Designing a nanobody against the flagellar repressor FlbT

The surface this nanobody covers is a helical patch of FlbT, a bacterial repressor of flagellar biosynthesis. It is rich in methionine, with polar side chains scattered among the nonpolar ones.

The target sequence is MPLKVRLKPSEKIVINGAVVTAGDSGATLVLHNKAALLRAKDIMQESDANTPAKRIYFMIMLMYLDPESKQDYMDRYMEFMMDMMSAVQLPPIKKSLSLIHLDVANGDLYRALKTCRAVMKLESELLEYEQTDVETKETAS

The starting nanobody is QVQLVESGGGLVQPGRSLRLSCAASGYTISGRYSAWYRQAPGKQRELVASIYGEDFIVYADSVKGRFTISRDNGKNTVYLQMNSLKPEDTAVYYCNVGGSSYWGQGTQVTVSS

Structure prediction before any mutation:
């Protein structure tokens, strides 16, 4: 069951930890075996991991892309997850964090990343809403 | 030196209960991560339950409502109460503490008529 992956011109993808860049005409890759694969849009840089959900995502991403160092990343992931769980009040987010941990503990790292992206999106929306509220109140006074 | 000793496994009929124990030495479990995993023949090892601190408890969907993880900090022991056991709960159960760092040798649970 080969997987076809279409890349736009100059698009980057990571396959089993190797960074691959398509040429000027793009590329179609056919993967005949399982691989740890993540598109550039889903790759997080360390400098961008500056919120609780993003720190969790970054650790899971490292475990997924670099399984030889998984133990070190797991310990940091646990610290970030515990910190976020203790700080979060919203039940839907707590439920999603529990699902992420279940997947990580069972080695379903790609699925954990997908769930974590949903949490990051909600986190970003909540932060934008709070920022807009604060700016409105400050300018009104 | 960290040692984890699981006990309480055995052969039981469906619908019955077992209580697994994991006594830790050389490692203090209070306030830290503890978990139970299981592995059935031919299957991957899966998380059954985990506990971190006082409030972070996670269960696999297949055991929710039937299994309860707990600990006794005075005895430095983690427990798994397994109620309403089913044949699909048959597996070797492993205690895990310290994230992925320390594992017990496993205790067999067999649920069969």
């Amino acid at each position: 069951m080969p997987l076809k992956v279409r890349l736009k011109p100059s698009e980057k993808i990571v396959i089993n930890g190797a960074v691959v860049t398509a040429g000027d005409s793009g590329a179609t890759l056919v993967l005949h075996n399982k691989a740890a694969l993540l598109r550039a849009k889903d790759i997080m840089q360390e400098s961008d991991a500056n919120t609780p959900a993003k720190r969790i995502y970054f650790m899971i991403m490292l475990m997924y892309l670099d399984p030889e160092s998984k133990q070190d990343y797991m310990d940091r992931y646990m610290e970030f997850m515990m910190d976020m769980m203790s700080a979060v009040q919203l039940p839907p987010i707590k439920k999603s964090l529990s699902l992420i941990h279940l997947d990580v503990a069972n080695g379903d790292l790609y699925r954990a990343l997908k769930t974590c992206r949903a949490v990051m999106k909600l986190e970003s929306e909540l932060l934008e809403y709070e920022q807009t509220d604060v700016e409105t109140k400050e300018t009104a006074s | 030196q960290v040692q984890l000793v699981e006990s309480g496994g055995g052969l039981v009929q469906p619908g019955r209960s077992l209580r697994l124990s994991c006594a830790a030495s050389g490692y203090t479990i209070s306030g830290r991560y503890s978990a139970w995993y299981r592995q059935a023949p031919g299957k991957q090892r899966e998380l059954v339950a985990s506990i971190y601190g006082e409030d972070f408890i996670v269960y696999a969907d297949s055991v929710k409502g039937r299994f309860t993880i707990s600990r006794d900090n005075g005895k430095n022991t983690v427990y798994l109460q397994m109620n309403s056991l089913k044949p699909e709960d048959t597996a070797v159960y492993y205690c895990n503490v310290g994230g992925s760092s320390y594992w017990g040798q496993g205790t067999q649970v067999t649920v069969s008529s």

Residues are numbered sequentially along each chain, without an antibody numbering scheme. All structures and effects on binding are computational judgments, and none is measured.

At the outset, the binder's Y33 in CDR1 rests against the target's M78 and H101 and hydrogen-bonds to that histidine. In CDR2, Y52, F56 and V58 meet neighboring parts of the helices. From the framework, Y37 touches the target's A105, while L47 lies against L102 and A105 and makes a backbone hydrogen bond to N106. Each round modifies the running best, initially this design, and a substitution carries forward only if the variant replaces it.

Round 1 makes V58->A, shortening a CDR2 side chain that rests on the target's S98. The variant's predicted affinity falls sharply. No reliable bound arrangement emerges, which suggests that valine's branches fill space that alanine leaves empty.

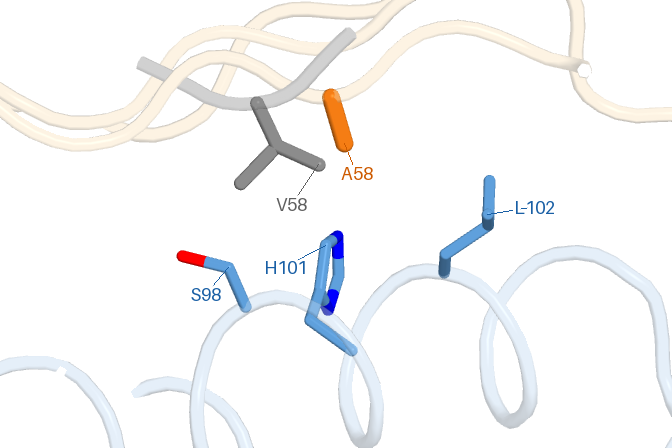
V58->A near target residues S98, H101 and L102, with the old side chain gray, the new one orange and the target's residues blue. Throughout, dashed lines are the polar contacts of just the one model drawn; some don't hold up in repeat predictions, and the text doesn't count them.

Round 2 tries F56->L in CDR2, where the ring lies against the target's M81, M85 and H101. With leucine here, the binder is expected to fall far short of the running best. Its position on the target becomes uncertain. Leucine is still hydrophobic, but probably cannot replace the broad aromatic face that methionines pack well against.

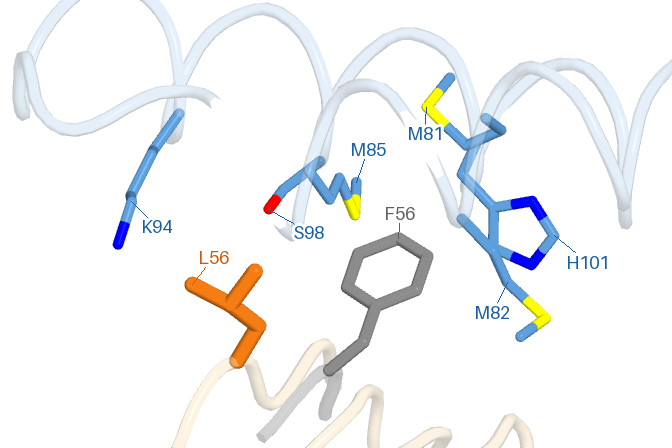
F56->L among target residues M81, M82, M85, S98 and H101.

Round 3 puts a charge beside the target's S98 with V58->E. For modelled binding, this is very harmful, and the complex cannot be placed reliably. Partly burying a carboxylate is a plausible cost. Together with the alanine result, this suggests a need for compact nonpolar bulk.

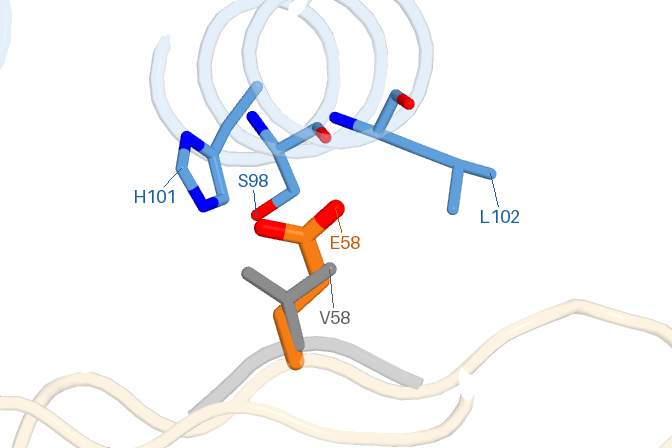
V58->E, laid onto the earlier design's pose, with target residues S98, H101 and L102.

Round 4 combines S50->V in CDR2 with G98->A in CDR3. The serine grazes the target's H101, and the glycine only brushes its D75. The prediction is much weaker binding, with no dependable pose. Both substitutions add bulk where room may be scarce, but their effects cannot be separated.

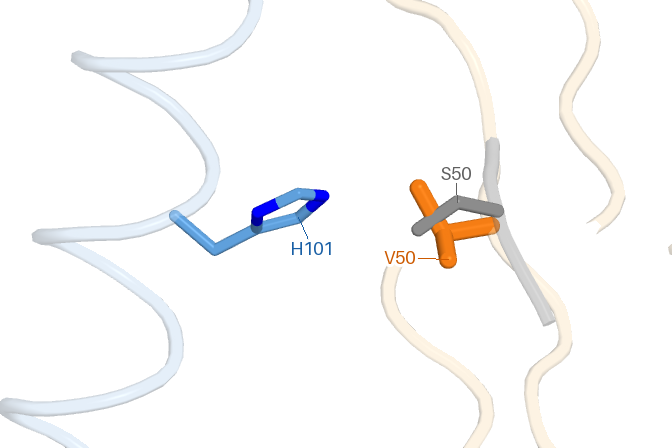
S50->V, laid onto the earlier design's pose, with target residue H101.

Round 5 tests S100->G, removing a CDR3 side chain that lightly touches the target's Q71, M74 and D75. Computed binding strength is lower than for the running best. The pose is uncertain, perhaps because a third consecutive glycine leaves the loop too flexible.

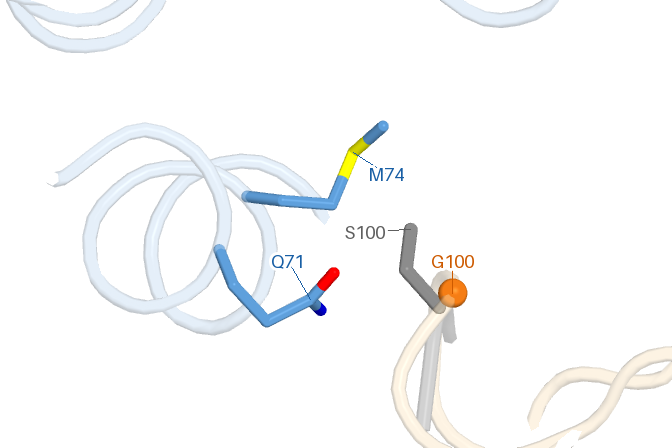
S100->G beside target residues Q71 and M74.

Round 6 pairs Y59->N in CDR2 with G98->R in CDR3, replacing residues in slight contact with the target's L102 and D75, respectively. Predicted affinity drops steeply. Arginine could in principle pair with the aspartate, but no trustworthy complex supports that idea. Crowding at position 98 or loss of the tyrosine could be responsible.

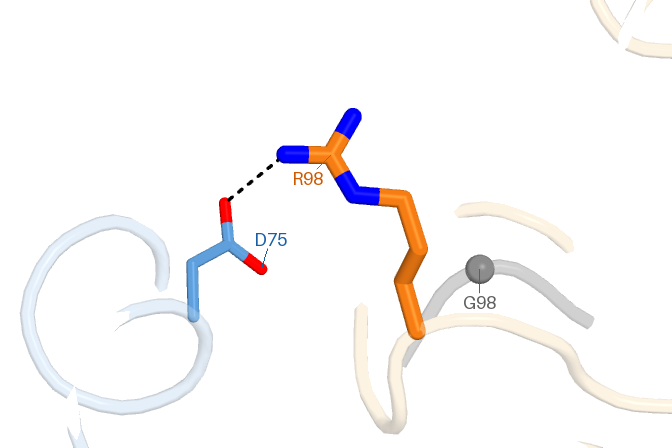
G98->R beside target residue D75.

Round 7 makes G99->S at a CDR3 position with no consistent target contact. With this serine, the binder is expected to outbind the running best, and the variant takes its place. S99 forms a backbone hydrogen bond to the target's Q71 and a hydrogen bond to D75. A small polar residue seems to suit this edge of the patch, and may also steady the loop.

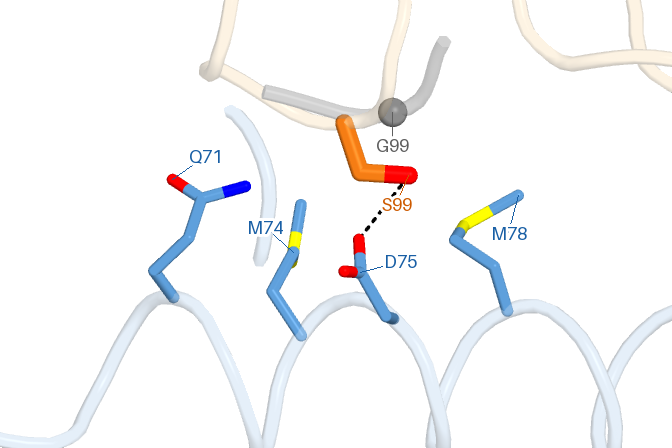
G99->S among target residues Q71, M74, D75 and M78.

Round 8 tries S99->L, replacing the residue bonded to the target's Q71 and D75. The substitution is strongly detrimental to predicted binding. No convincing pose remains. Leucine has no hydroxyl to offer the aspartate, and its bulk may displace the loop.

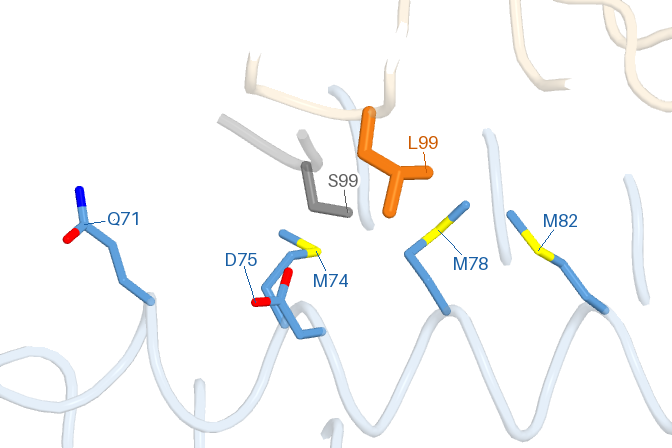
S99->L among target residues Q71, M74, D75, M78 and M82.

Round 9 exchanges the same hydrogen-bonding serine for an aromatic residue, S99->Y. The computed verdict is reduced binding. Tyrosine settles against the target's M74, but the bonds to Q71 and D75 disappear. Its hydroxyl probably reaches too far to stand in for that of serine.

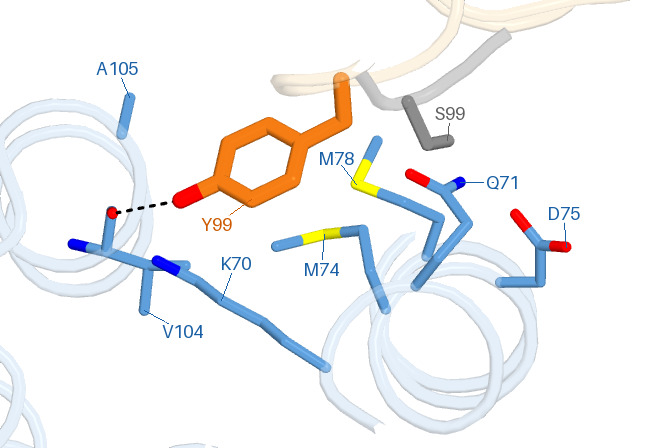
S99->Y with target residues including Q71, M74, D75 and M78.

Round 10 makes S50->I alone, at the position that skims the target's H101. Modelled binding is far weaker than for the running best, and the binder finds no clear placement. A branched nonpolar side chain may crowd the histidine, which would also fit the valine result in round 4.

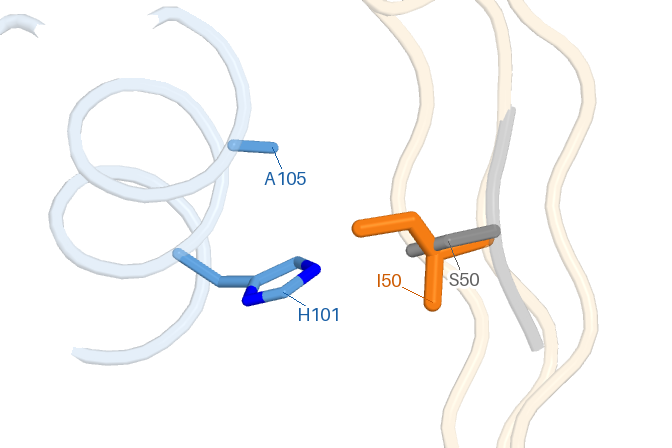
S50->I, laid onto the earlier design's pose, with target residues H101 and A105.

Round 11 tests S100->A, where the serine now brushes the target's Q71 and M74. Predicted affinity is essentially maintained, and the running best stays. Alanine keeps only a faint contact with Q71. The hydroxyl therefore seems dispensable, although the glycine result suggests that having a side chain matters.

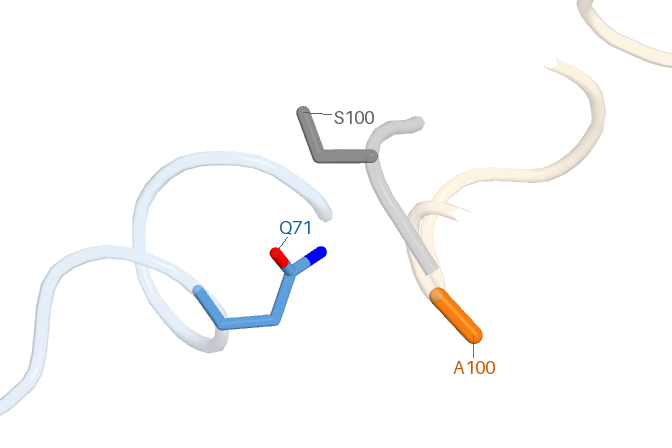
S100->A beside target residue Q71, with the old binder laid onto the new pose.

Round 12 combines Y33->F with S100->R. The tyrosine contacts the target's M78 and hydrogen-bonds to H101, while the serine grazes Q71 and M74. With both substitutions, the binder is expected to trail the running best badly. The bound arrangement is unresolved. Phenylalanine cannot make the tyrosine's hydroxyl bond, and arginine brings a charge near a methionine, so either could contribute.

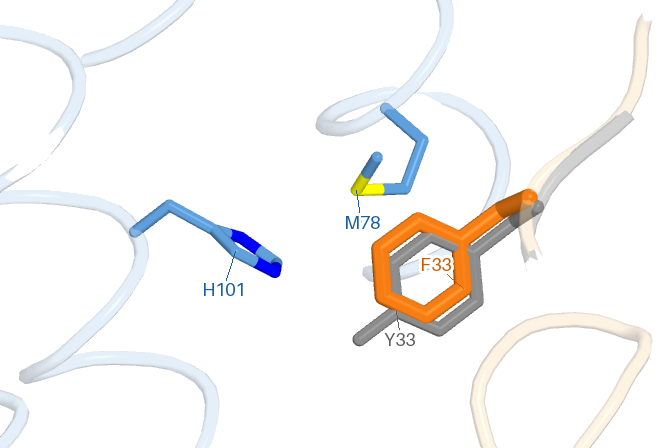
Y33->F, laid onto the earlier design's pose, with target residues M78 and H101.

Round 13 joins R32->K, at a CDR1 position without lasting target contact, to S100->L, at the serine bordering the target's Q71 and M74. The pair benefits predicted binding, and both substitutions enter the running best. K32 makes no stable contact either, while L100 nestles against M74. That hydrophobic contact is a plausible explanation, though neither substitution is tested alone.

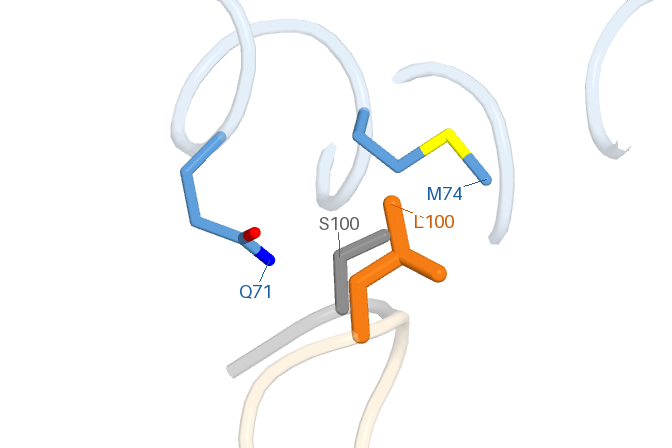
S100->L beside target residues Q71 and M74.

Round 14 combines K32->R, at that noncontacting position, with V58->A, where valine now lies against the target's S98, H101 and L102. The calculation calls for greatly reduced binding and yields no secure pose. This echoes round 1 and points toward lost valine packing, although the return to arginine may contribute.

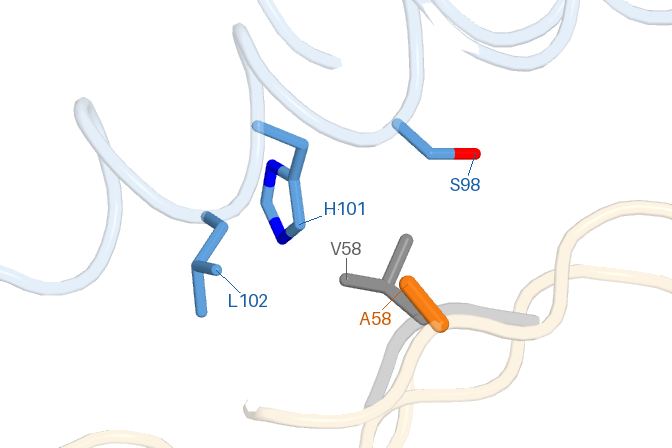
V58->A, laid onto the earlier design's pose, with target residues S98, H101 and L102.

Round 15 revisits S99->L, now beside L100, with the serine resting on the target's M78 instead of making its earlier hydrogen bonds. Predicted binding strength is lower than for the running best. Leucine touches both M74 and M78, and the binder's Y37 gains a hydrogen bond to the backbone of the target's A105. These added contacts do not explain the decline, but all the bulky variants at position 99 are consistent with a loop that prefers a small residue there.

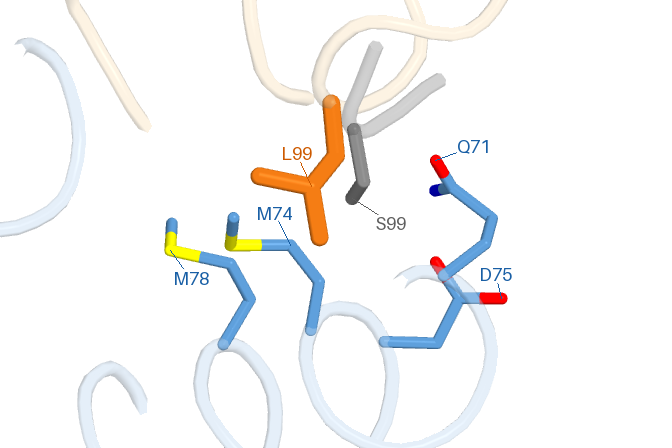
S99->L among target residues Q71, M74, D75 and M78.

Round 16 makes Y52->L in CDR2, where the ring now contacts the target's M78 and M82. Predicted affinity increases, and the variant becomes the running best. Leucine keeps both contacts and also reaches M81, while the binder's F56 gains the target's L97 and leaves H101. A smaller aliphatic side chain may fit more closely among the methionines and let the neighboring ring resettle.

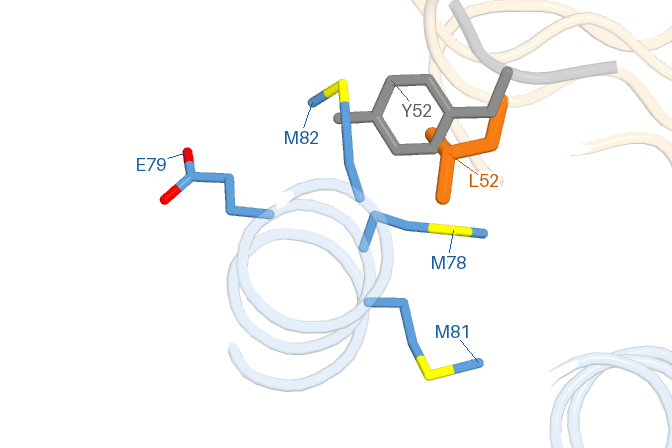
Y52->L among target residues M78, E79, M81 and M82.

The best design overall carries R32->K, Y52->L, G99->S and S100->L. It is predicted to bind far better than the starting nanobody, and its interface is modelled with confidence.

Its sequence is QVQLVESGGGLVQPGRSLRLSCAASGYTISGKYSAWYRQAPGKQRELVASILGEDFIVYADSVKGRFTISRDNGKNTVYLQMNSLKPEDTAVYYCNVGSLSYWGQGTQVTVSS

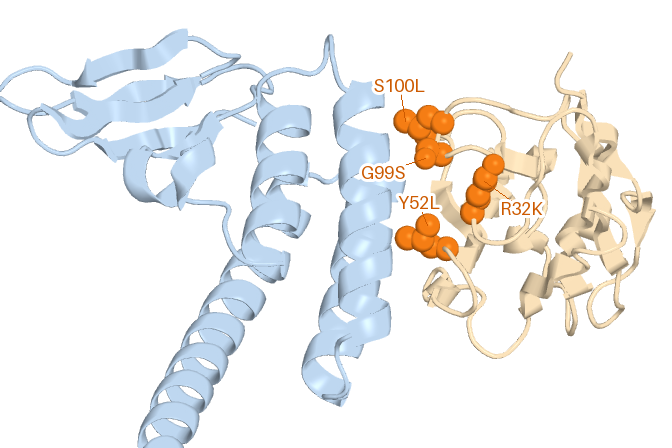
The final complex, with the target pale blue, the binder pale orange and the side chains that differ from the start as orange spheres.

For this target, the predictions favor well-fitted nonpolar side chains over the methionines: binder leucine 52 against M78, M81 and M82, and aromatic F56 against M81, M85, L97 and S98. Leucine 100 covers M74, though its benefit is seen only together with K32. Branched V58 suits the target's S98, H101 and L102. The binder's Y33 supplies both a ring against M78 and a hydrogen bond to H101, while framework residues Y37 and L47, never varied here, cover the region around the target's A105.

The predictions also favor small serines at binder positions 50 and 99. They argue against bulk at either site, against shrinking or charging V58, against leucine in place of F56, and against glycine at position 100. Enlarging the binder's G98 looks risky too, although that evidence comes only from paired substitutions.